# Shaping a nanobody against acyl-CoA thioester hydrolase

An arginine flanked by valines stood out on one strand of the target, acyl-CoA thioester hydrolase, as a long, charged side chain in a valine-rich site. All structures and outcomes described here came from computational prediction, and binding was never measured.

Target sequence: MEPGHEVPVAVGSTRSRVEWIDTDAAGIYHNSTVVRWVEAAEAELMRARGLSGYFPAAPRVRYEVDFLAPLFFGQEVVTTVTVVRVGRSSMRLEFEVRGEEHDGRPAYVAARGAYVTVHLDRSSADHGTGAAAAPWPADWLERLGVTGR

Starting nanobody: EVQLLESGGGLVQPGGSLRLSCAASGFTFSDFHMSWVRQAPGKGPEWVSGIIAYVGSTGYARSVEGRFTISRDNSKNTLYLQMNSLRAEDTAVYYCAKSNVIYEEDGDPYFDMRGQGTLVTVSS

Predicted starting complex, target first:
């Protein structure tokens, strides 16, 4: 209400290193590694905002990734994810994967994109088939700063 | 107190260019998504463009894509809209808007706050 204050955007980030298991035969990171790093940063965001039940309730339904530059074995990487749009039962997040300075080359954005998750209301694991989209819990919206919506 | 002050509007001929600015104060500018919204005479508000906090990605309404460019300078707490190849249908009051999330329940864009606007008139 009155707080025209300043609940900031929900953001999470992680620092990783390109490990050998992450690379292809040419020593360049495999593009699918991006999803693992993005979801680690998303986990940090959700943990910081106290949404402990988020991941099992919010499957990914769409990913868009622009692969802009390669990353190399041993390179440090910072992955940042932010919440951009919250619908009744969906959420769009956007991300940046940034390679840090490596072998004398300055830092750069290696990948950028967005993805959508959907809230599913599941009664139990035994009844997981046929789960339907459901509104985000009000307390989750409040923790994400989506107050009074 | 949050303040958003738009400037840079004016009268311009079709095909011309203008650069709008929005000076922001009273909040940590870098922590919020920023948008431009316009309202033409006799119409409801229309989202024009947005720029996402931290990751910096940008989006544009189809009617302006390729002609308008949104940018922000976090060190100056300023949002910009470069408008090129202006057309008569771009005539509107342009508002700077701040949000922590874009929430669309019924198709109308939500913004935490917007400024008073700056008038752009595109006329021969």
């Amino acid at each position: 209400m009155e707080p025209g204050h300043e609940v900031p955007v929900a953001v999470g980030s992680t620092r990783s290193r390109v490990e050998w298991i992450d690379t292809d035969a040419a020593g360049i990171y495999h593009n699918s590694t991006v999803v693992r790093w993005v979801e680690a940063a998303e986990a940090e965001l959700m943990r910081a905002r106290g949404l402990s039940g988020y991941f099992p309730a919010a499957p990914r339904v769409r990913y868009e990734v622009d692969f802009l530059a390669p990353l190399f074995f041993g390179q440090e990487v910072v992955t940042t994810v932010t919440v951009v749009r919250v619908g009744r039962s969906s959420m769009r997040l956007e991300f940046e994967v940034r390679g840090e300075e490596h072998d004398g080359r300055p830092a750069y954005v290696a990948a950028r994109g967005a993805y959508v998750t959907v809230h599913l209301d599941r009664s139990s694991a035994d009844h997981g088939t046929g789960a339907a989209a459901a509104p985000w819990p009000a307390d989750w919206l409040e923790r994400l700063g989506v107050t009074g919506r | 107190e949050v303040q958003l002050l738009e400037s840079g509007g004016g009268l311009v001929q079709p095909g011309g260019s203008l650069r709008l600015s929005c000076a922001a104060s009273g909040f940590t500018f870098s922590d919020f998504h920023m948008s431009w919204v316009r309202q033409a005479p006799g119409k409801g508000p229309e989202w024009v463009s947005g720029i996402i906090a931290y990751v910096g990605s940008t989006g544009y309404a189809r009617s302006v894509e390729g002609r308008f460019t949104i940018s922000r300078d976090n060190s100056k707490n300023t949002l910009y809209l470069q408008m090129n190849s202006l057309r008569a249908e771009d005539t509107a009051v342009y508002y700077c808007a701040k949000s922590n999330v874009i929430y669309e329940e019924d198709g109308d864009p939500y913004f935490d706050m917007r400024g008073q606007g700056t008038l752009v008139t595109v006329s021969s």

Residues were numbered sequentially along each chain, without an antibody numbering scheme. The nanobody's CDR3 loop ran alongside that arginine, target R85, and made backbone hydrogen bonds to its neighbours V84 and V86. CDR1 lay against target E6 through V9, while CDR2 reached target T82 and E94 through E96.

Each step made one or more swaps in the working design, the best nanobody up to that point, and was compared with it.

## Step 1: A53S/P109L

Binder A53 in CDR2 rested on target V9, while P109 in CDR3 had no lasting contact. The pair of swaps was predicted to be helpful and entered the working design.

S53 only grazed target V9 and T82, L109 brushed target R85, and binder N100 lost its packing against V9. These contacts did not explain the gain.

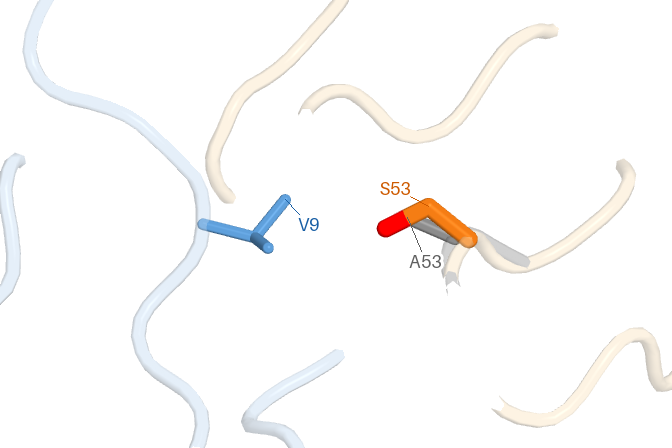
A53S beside target V9, with the old side chain in gray, the new one in orange and target residues in blue. The close-ups each come from a single predicted structure, whose polar contacts are dashed; the text follows the consensus of the predictions, so the two can differ.

## Step 2: S57L/V101I/Y103F

Binder S57 hydrogen-bonded to target E94. In CDR3, V101 lay against target R85, V86 and V146, and Y103 against target V86, V146 and R149. This combination was predicted to be very harmful and was dropped.

The nanobody could not be placed reliably. Leucine could not have kept serine's hydrogen bond, but any of the swaps might have been responsible.

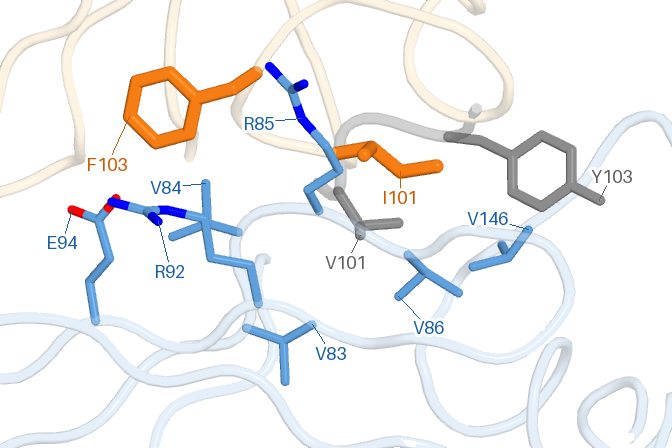
Y103F and V101I, overlaid on the earlier pose, near target R85, V86 and V146.

## Step 3: H33W/V101Y

In CDR1, H33 touched target V9, T82 and V84 and hydrogen-bonded to the backbone of V83. Binder V101 sat against target R85, V86 and V146. Enlarging both was predicted to be severely harmful, so the working design stood.

No dependable pose emerged. Larger rings may have crowded positions already close to the target.

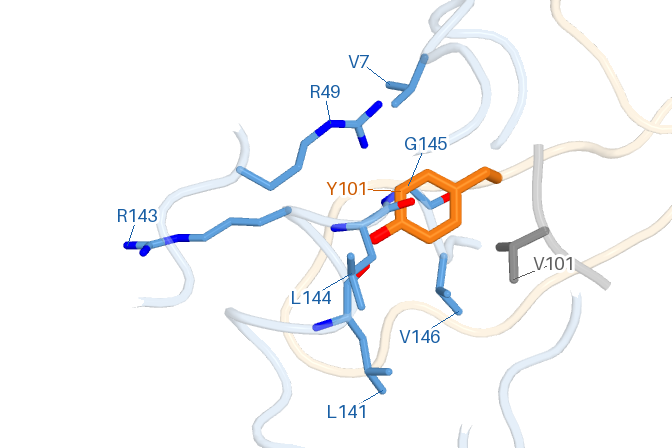
V101Y, overlaid on the earlier pose, near target V7, L144, G145 and V146.

## Step 4: D31M/E105W

Binder D31 in CDR1 touched target P8 and shared a backbone hydrogen bond with V9, while E105 in CDR3 skimmed target R149. The swaps were predicted to be harmful and were not kept.

M31 still met P8 but lost the hydrogen bond, W105 found no steady partner, and binder H33 came away from target V84. The added hydrophobic bulk apparently bought no new packing.

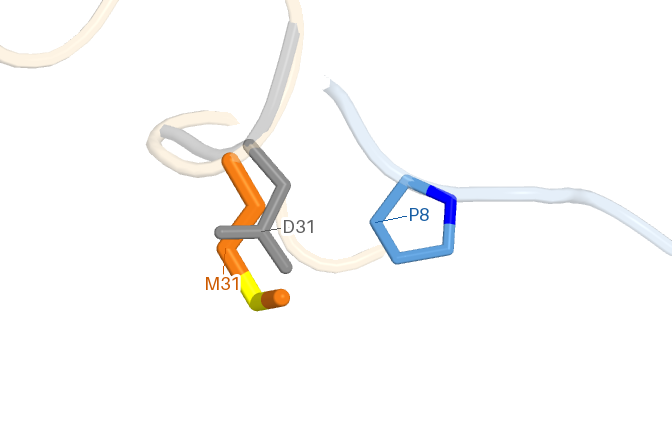
D31M beside target P8.

## Step 5: S53V/I102L/L109F

Binder S53 lightly touched target V9 and T82, as L109 did target R85. Binder I102 leaned on R85 and paired its backbone with target V84 and V86. Predicted to be strongly harmful, these swaps were set aside.

The variant's placement was uncertain. Leucine lacks the beta-branching that suits isoleucine to an extended backbone, which may have mattered at 102, although that swap was not isolated.

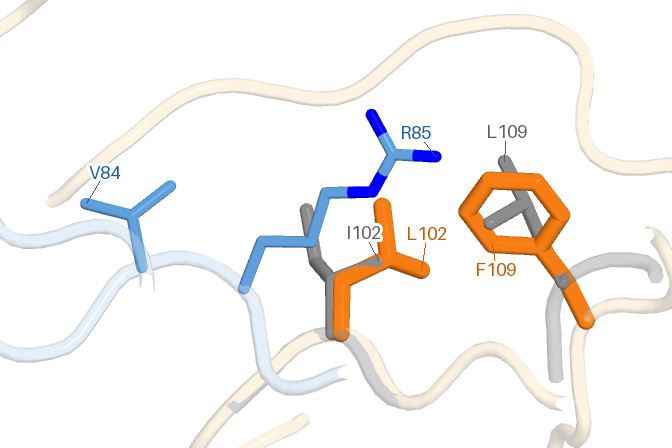
I102L and L109F with target V84 and R85.

## Step 6: D31K/V55I/I102F

Binder D31 met target P8 and V9, V55 in CDR2 covered target E94, F95 and E96, and I102 ran along target V84 through V86. Together the swaps were predicted to be helpful, and all were carried forward.

K31 preserved the old contacts. I55 also reached target T82, F102 added packing against target V84 while keeping its backbone bonds, and binder L109 settled onto target R85. Fuller packing was a plausible reason, though no single swap could be credited.

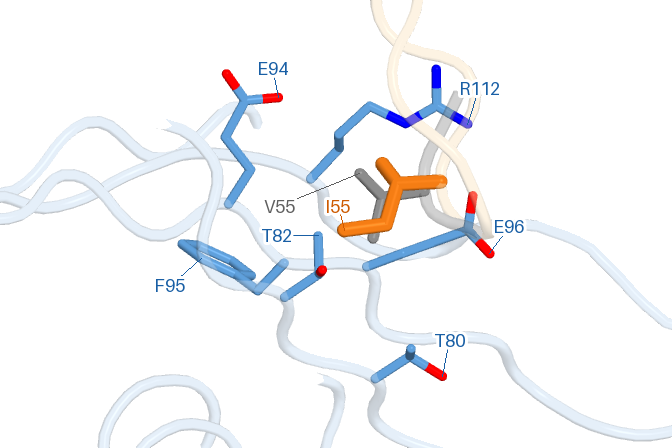
V55I among target T80, T82, E94, F95 and E96.

## Step 7: H33V/F102W

Binder H33 touched target V9 and hydrogen-bonded to the V83 backbone, while binder F102 lay along target V84 through V86. The change was predicted to be very harmful and was discarded.

There was no trustworthy pose to inspect. Valine could not supply histidine's side-chain hydrogen bond, and tryptophan may have been too bulky beside the strand.

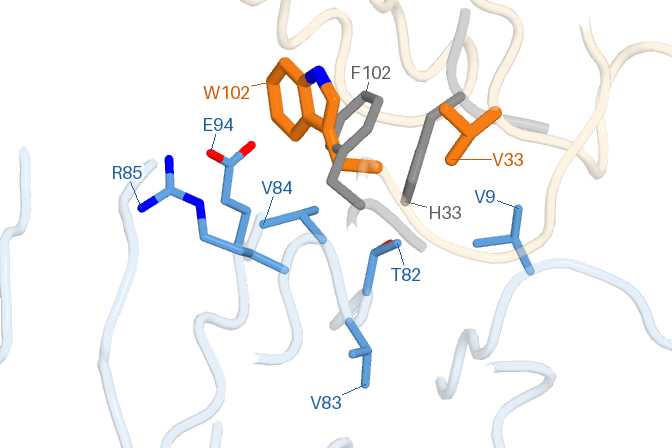
F102W and H33V near target V9, V83, V84 and R85.

## Step 8: V101F/Y103W/Y110L

Binder V101 and Y103 shared target V86 and V146, with Y103 also hydrogen-bonded to target R149. Binder Y110 had no steady contact. This CDR3 variant was predicted to be severely harmful, leaving the working design unchanged.

Its pose was unresolved. As in step 3, a ring at 101 may have fitted poorly, but the accompanying swaps clouded the cause.

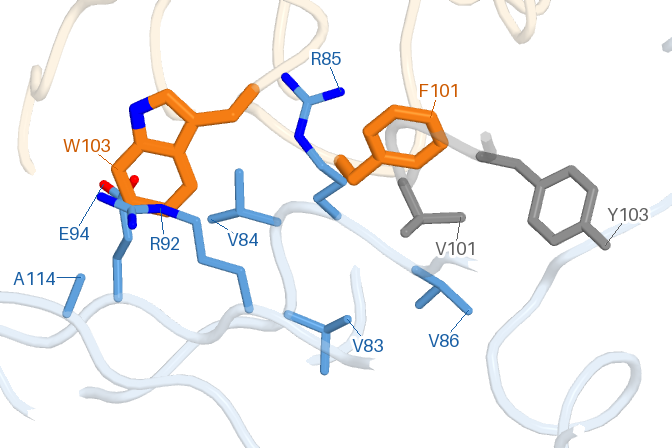
V101F and Y103W, overlaid on the earlier pose, near target V83 through V86.

## Step 9: K31W/F102L/E104V

Binder K31 met target P8 and V9. Binder F102 made backbone hydrogen bonds with target V84 and V86, and E104 in the same loop made one with V86. Replacing all three was predicted to be highly harmful, and none was retained.

W31 kept the old contacts, but L102 held only the bond to V84, and V104 merely grazed V86. Binder V101 and L109 also left target R85. The likely cost was the fraying of CDR3 from the strand.

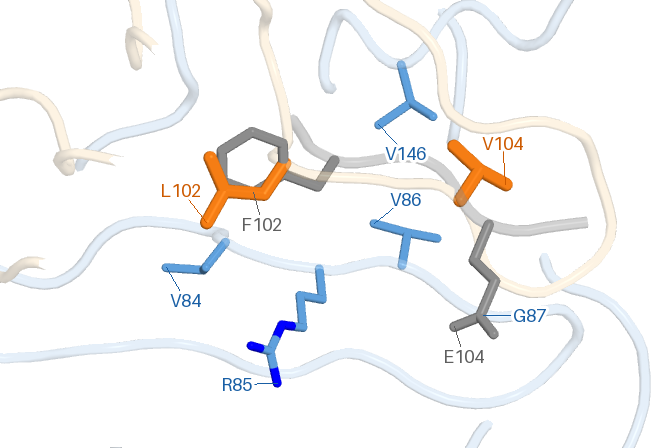
F102L and E104V along target V84 through G87.

## Step 10: N100S/Y103A

Binder N100 bridged the backbones of target V7 and G145 with hydrogen bonds and touched P8 and V9. Binder Y103 covered target V86, V146 and R149. Shortening both was predicted to be harmful, so neither swap stayed.

S100 kept the bond to V7 but only touched G145, and A103 scarcely reached V86 and V146. The smaller side chains probably left gaps.

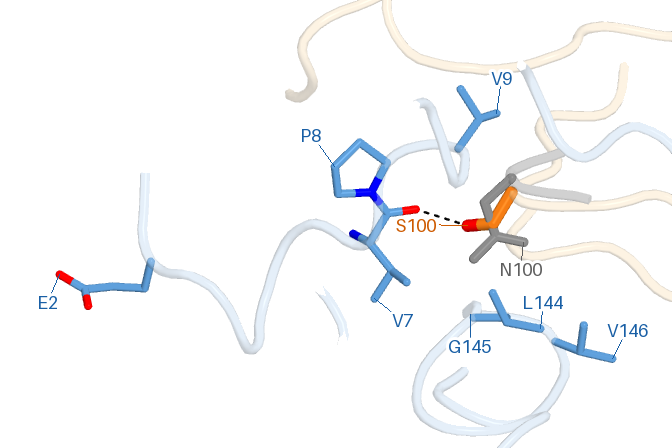
N100S near target V7, P8, V9 and G145.

## Step 11: S57N/V101Y

Binder S57 hydrogen-bonded to target E94, and binder V101 nestled against target R85, V86 and V146. The pair was predicted to be very harmful and was dropped.

N57 bonded to target E94 and R112, and Y101 to the backbones of target A10 and L144. However, the pose shifted, and binder F102 lost its R85 packing and its backbone bond to V86. New hydrogen bonds apparently could not compensate for disturbed strand pairing.

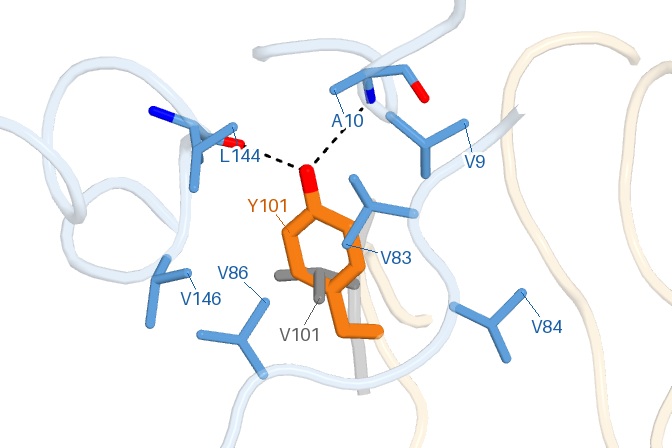
V101Y among target A10, V83, V84, V86, L144 and V146.

## Step 12: Y103S

Binder Y103 lay on target V86, V146 and R149 and hydrogen-bonded to the last of these. By itself, this swap was predicted to be severely harmful, and tyrosine stayed.

No reliable pose remained. A small polar side chain probably could not cover the two target valines.

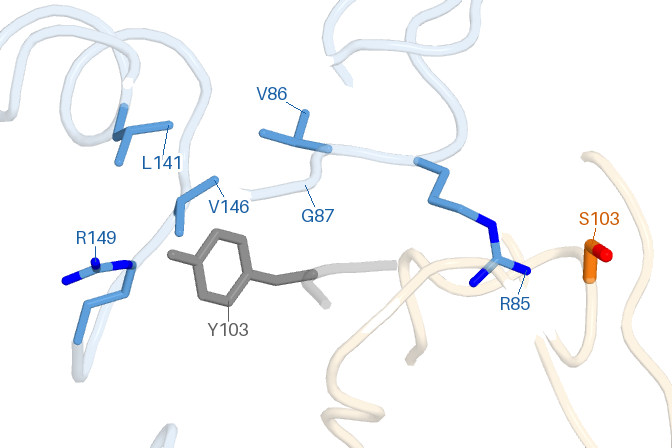
Y103S, overlaid on the earlier pose, near target V86, V146 and R149.

## Step 13: I52S/I55P/Y103I

In CDR2, I52 touched target V84, and I55 spanned target T82 and E94 through E96. Binder Y103 still covered target V86, V146 and R149. The set was predicted to be strongly harmful and went no further.

The nanobody's position was again uncertain. Serine may have removed useful packing and proline may have distorted CDR2, but the three effects could not be separated here.

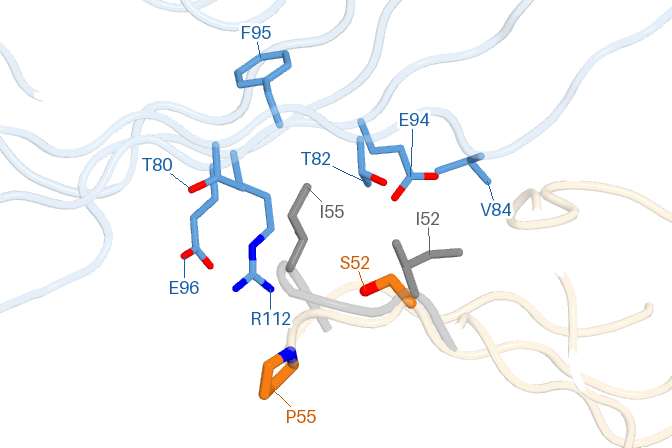
I55P and I52S, overlaid on the earlier pose, near target T82, V84 and E94 through E96.

## Step 14: I52N/Y103E

Binder I52 rested on target V84, and binder Y103 on target V86, V146 and R149. These polar replacements were predicted to be very harmful, and the working design held.

N52 hydrogen-bonded to target T82 and E94, while E103 left its old partners and only skimmed target V84, R85 and R92. Losing hydrophobic cover over the valines probably outweighed the new bonds.

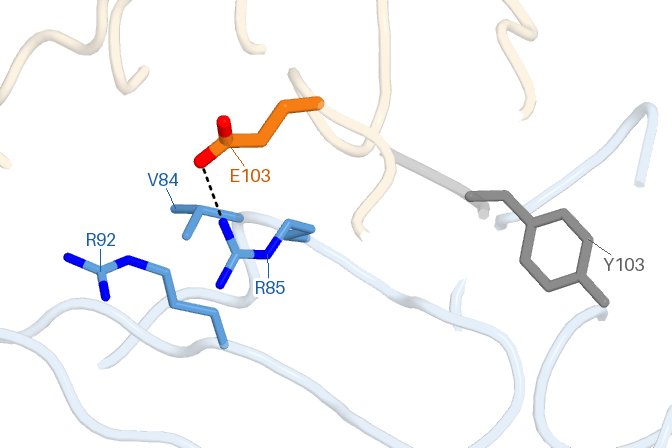
Y103E near target V84, R85 and R92, with the old binder overlaid on the new pose.

## Step 15: F102I

Binder F102 pressed against target V84 and R85 and paired its backbone with V84 and V86. Returning to isoleucine was predicted to be helpful, and the swap was kept.

I102 retained both backbone bonds and the R85 contact. Elsewhere, binder H33, I52 and S53 gained packing, while I55 lost target T82, S57 its hydrogen bond and K98 its salt bridge to target E6. Beta-branching may have suited the paired backbone, suggesting that step 6 owed its gain to the other swaps.

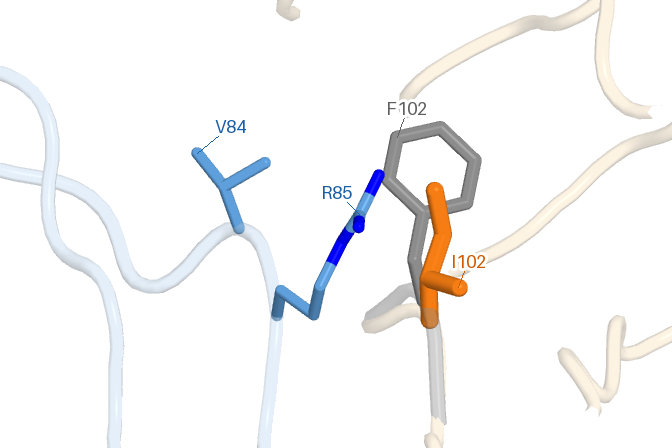
F102I beside target V84 and R85.

## Step 16: S53A/Y103I

Binder S53 now rested on target V9, and binder Y103 on target V86 and V146. The two swaps were predicted to be helpful and joined the working design.

A53 stayed on V9, and I103 touched only V146. Binder N100 gained packing against target V7, as did E104 against target R85. A compact hydrophobic residue at 103 may have let CDR3 settle, though neither swap was tested alone. The result also pointed to the CDR2 swaps as the likelier problem in step 13.

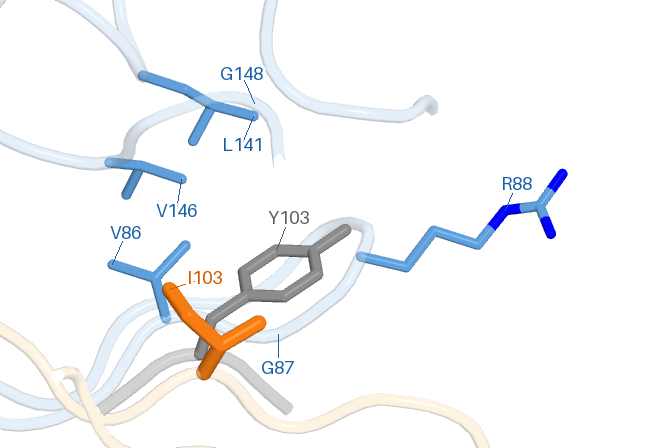
Y103I near target V86, G87 and V146.

## The final design

Step 16 gave the best design overall. It differed from the start by D31K/V55I/Y103I/P109L and was predicted to be far better, with a confidently modelled interface.

Final nanobody: EVQLLESGGGLVQPGGSLRLSCAASGFTFSKFHMSWVRQAPGKGPEWVSGIIAYIGSTGYARSVEGRFTISRDNSKNTLYLQMNSLRAEDTAVYYCAKSNVIIEEDGDLYFDMRGQGTLVTVSS

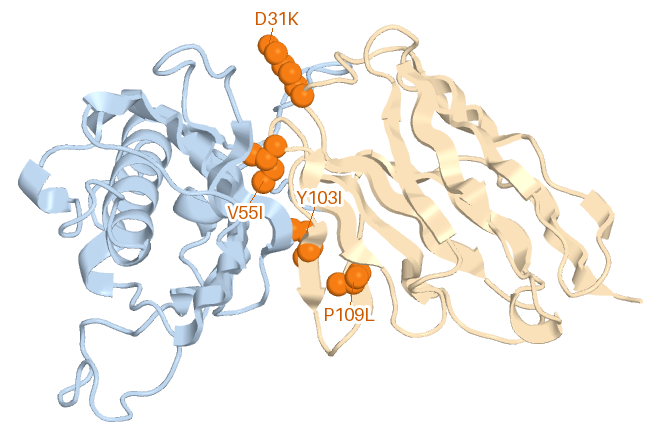
The final complex, with the target in pale blue, the binder in pale orange and side chains that differ from the start as orange spheres.

## What this target wanted from a binder

The predictions favored a CDR3 whose backbone, at 102 and 104, paired with target V84 and V86. Compact, beta-branched hydrophobic residues suited this stretch: valine at 101 and isoleucine at 102 and 103. Binder N100 and H33 supplied side-chain hydrogen bonds to the target backbone, and K98 formed a salt bridge with target E6 in the final model.

Around that core, the favored binder had isoleucines at 52 and 55 against the target strands, A53 and Y54 on target V9, and K31 and F32 on target P8.

The predictions disfavored small or charged residues at 103, most clearly serine. Rings at 101, leucine or tryptophan at 102, polar residues at 52, proline at 55 and replacements of H33 or N100 also fared poorly, though only ever in combinations. Extra hydrogen bonds were not favored when they came at the expense of strand pairing or hydrophobic cover.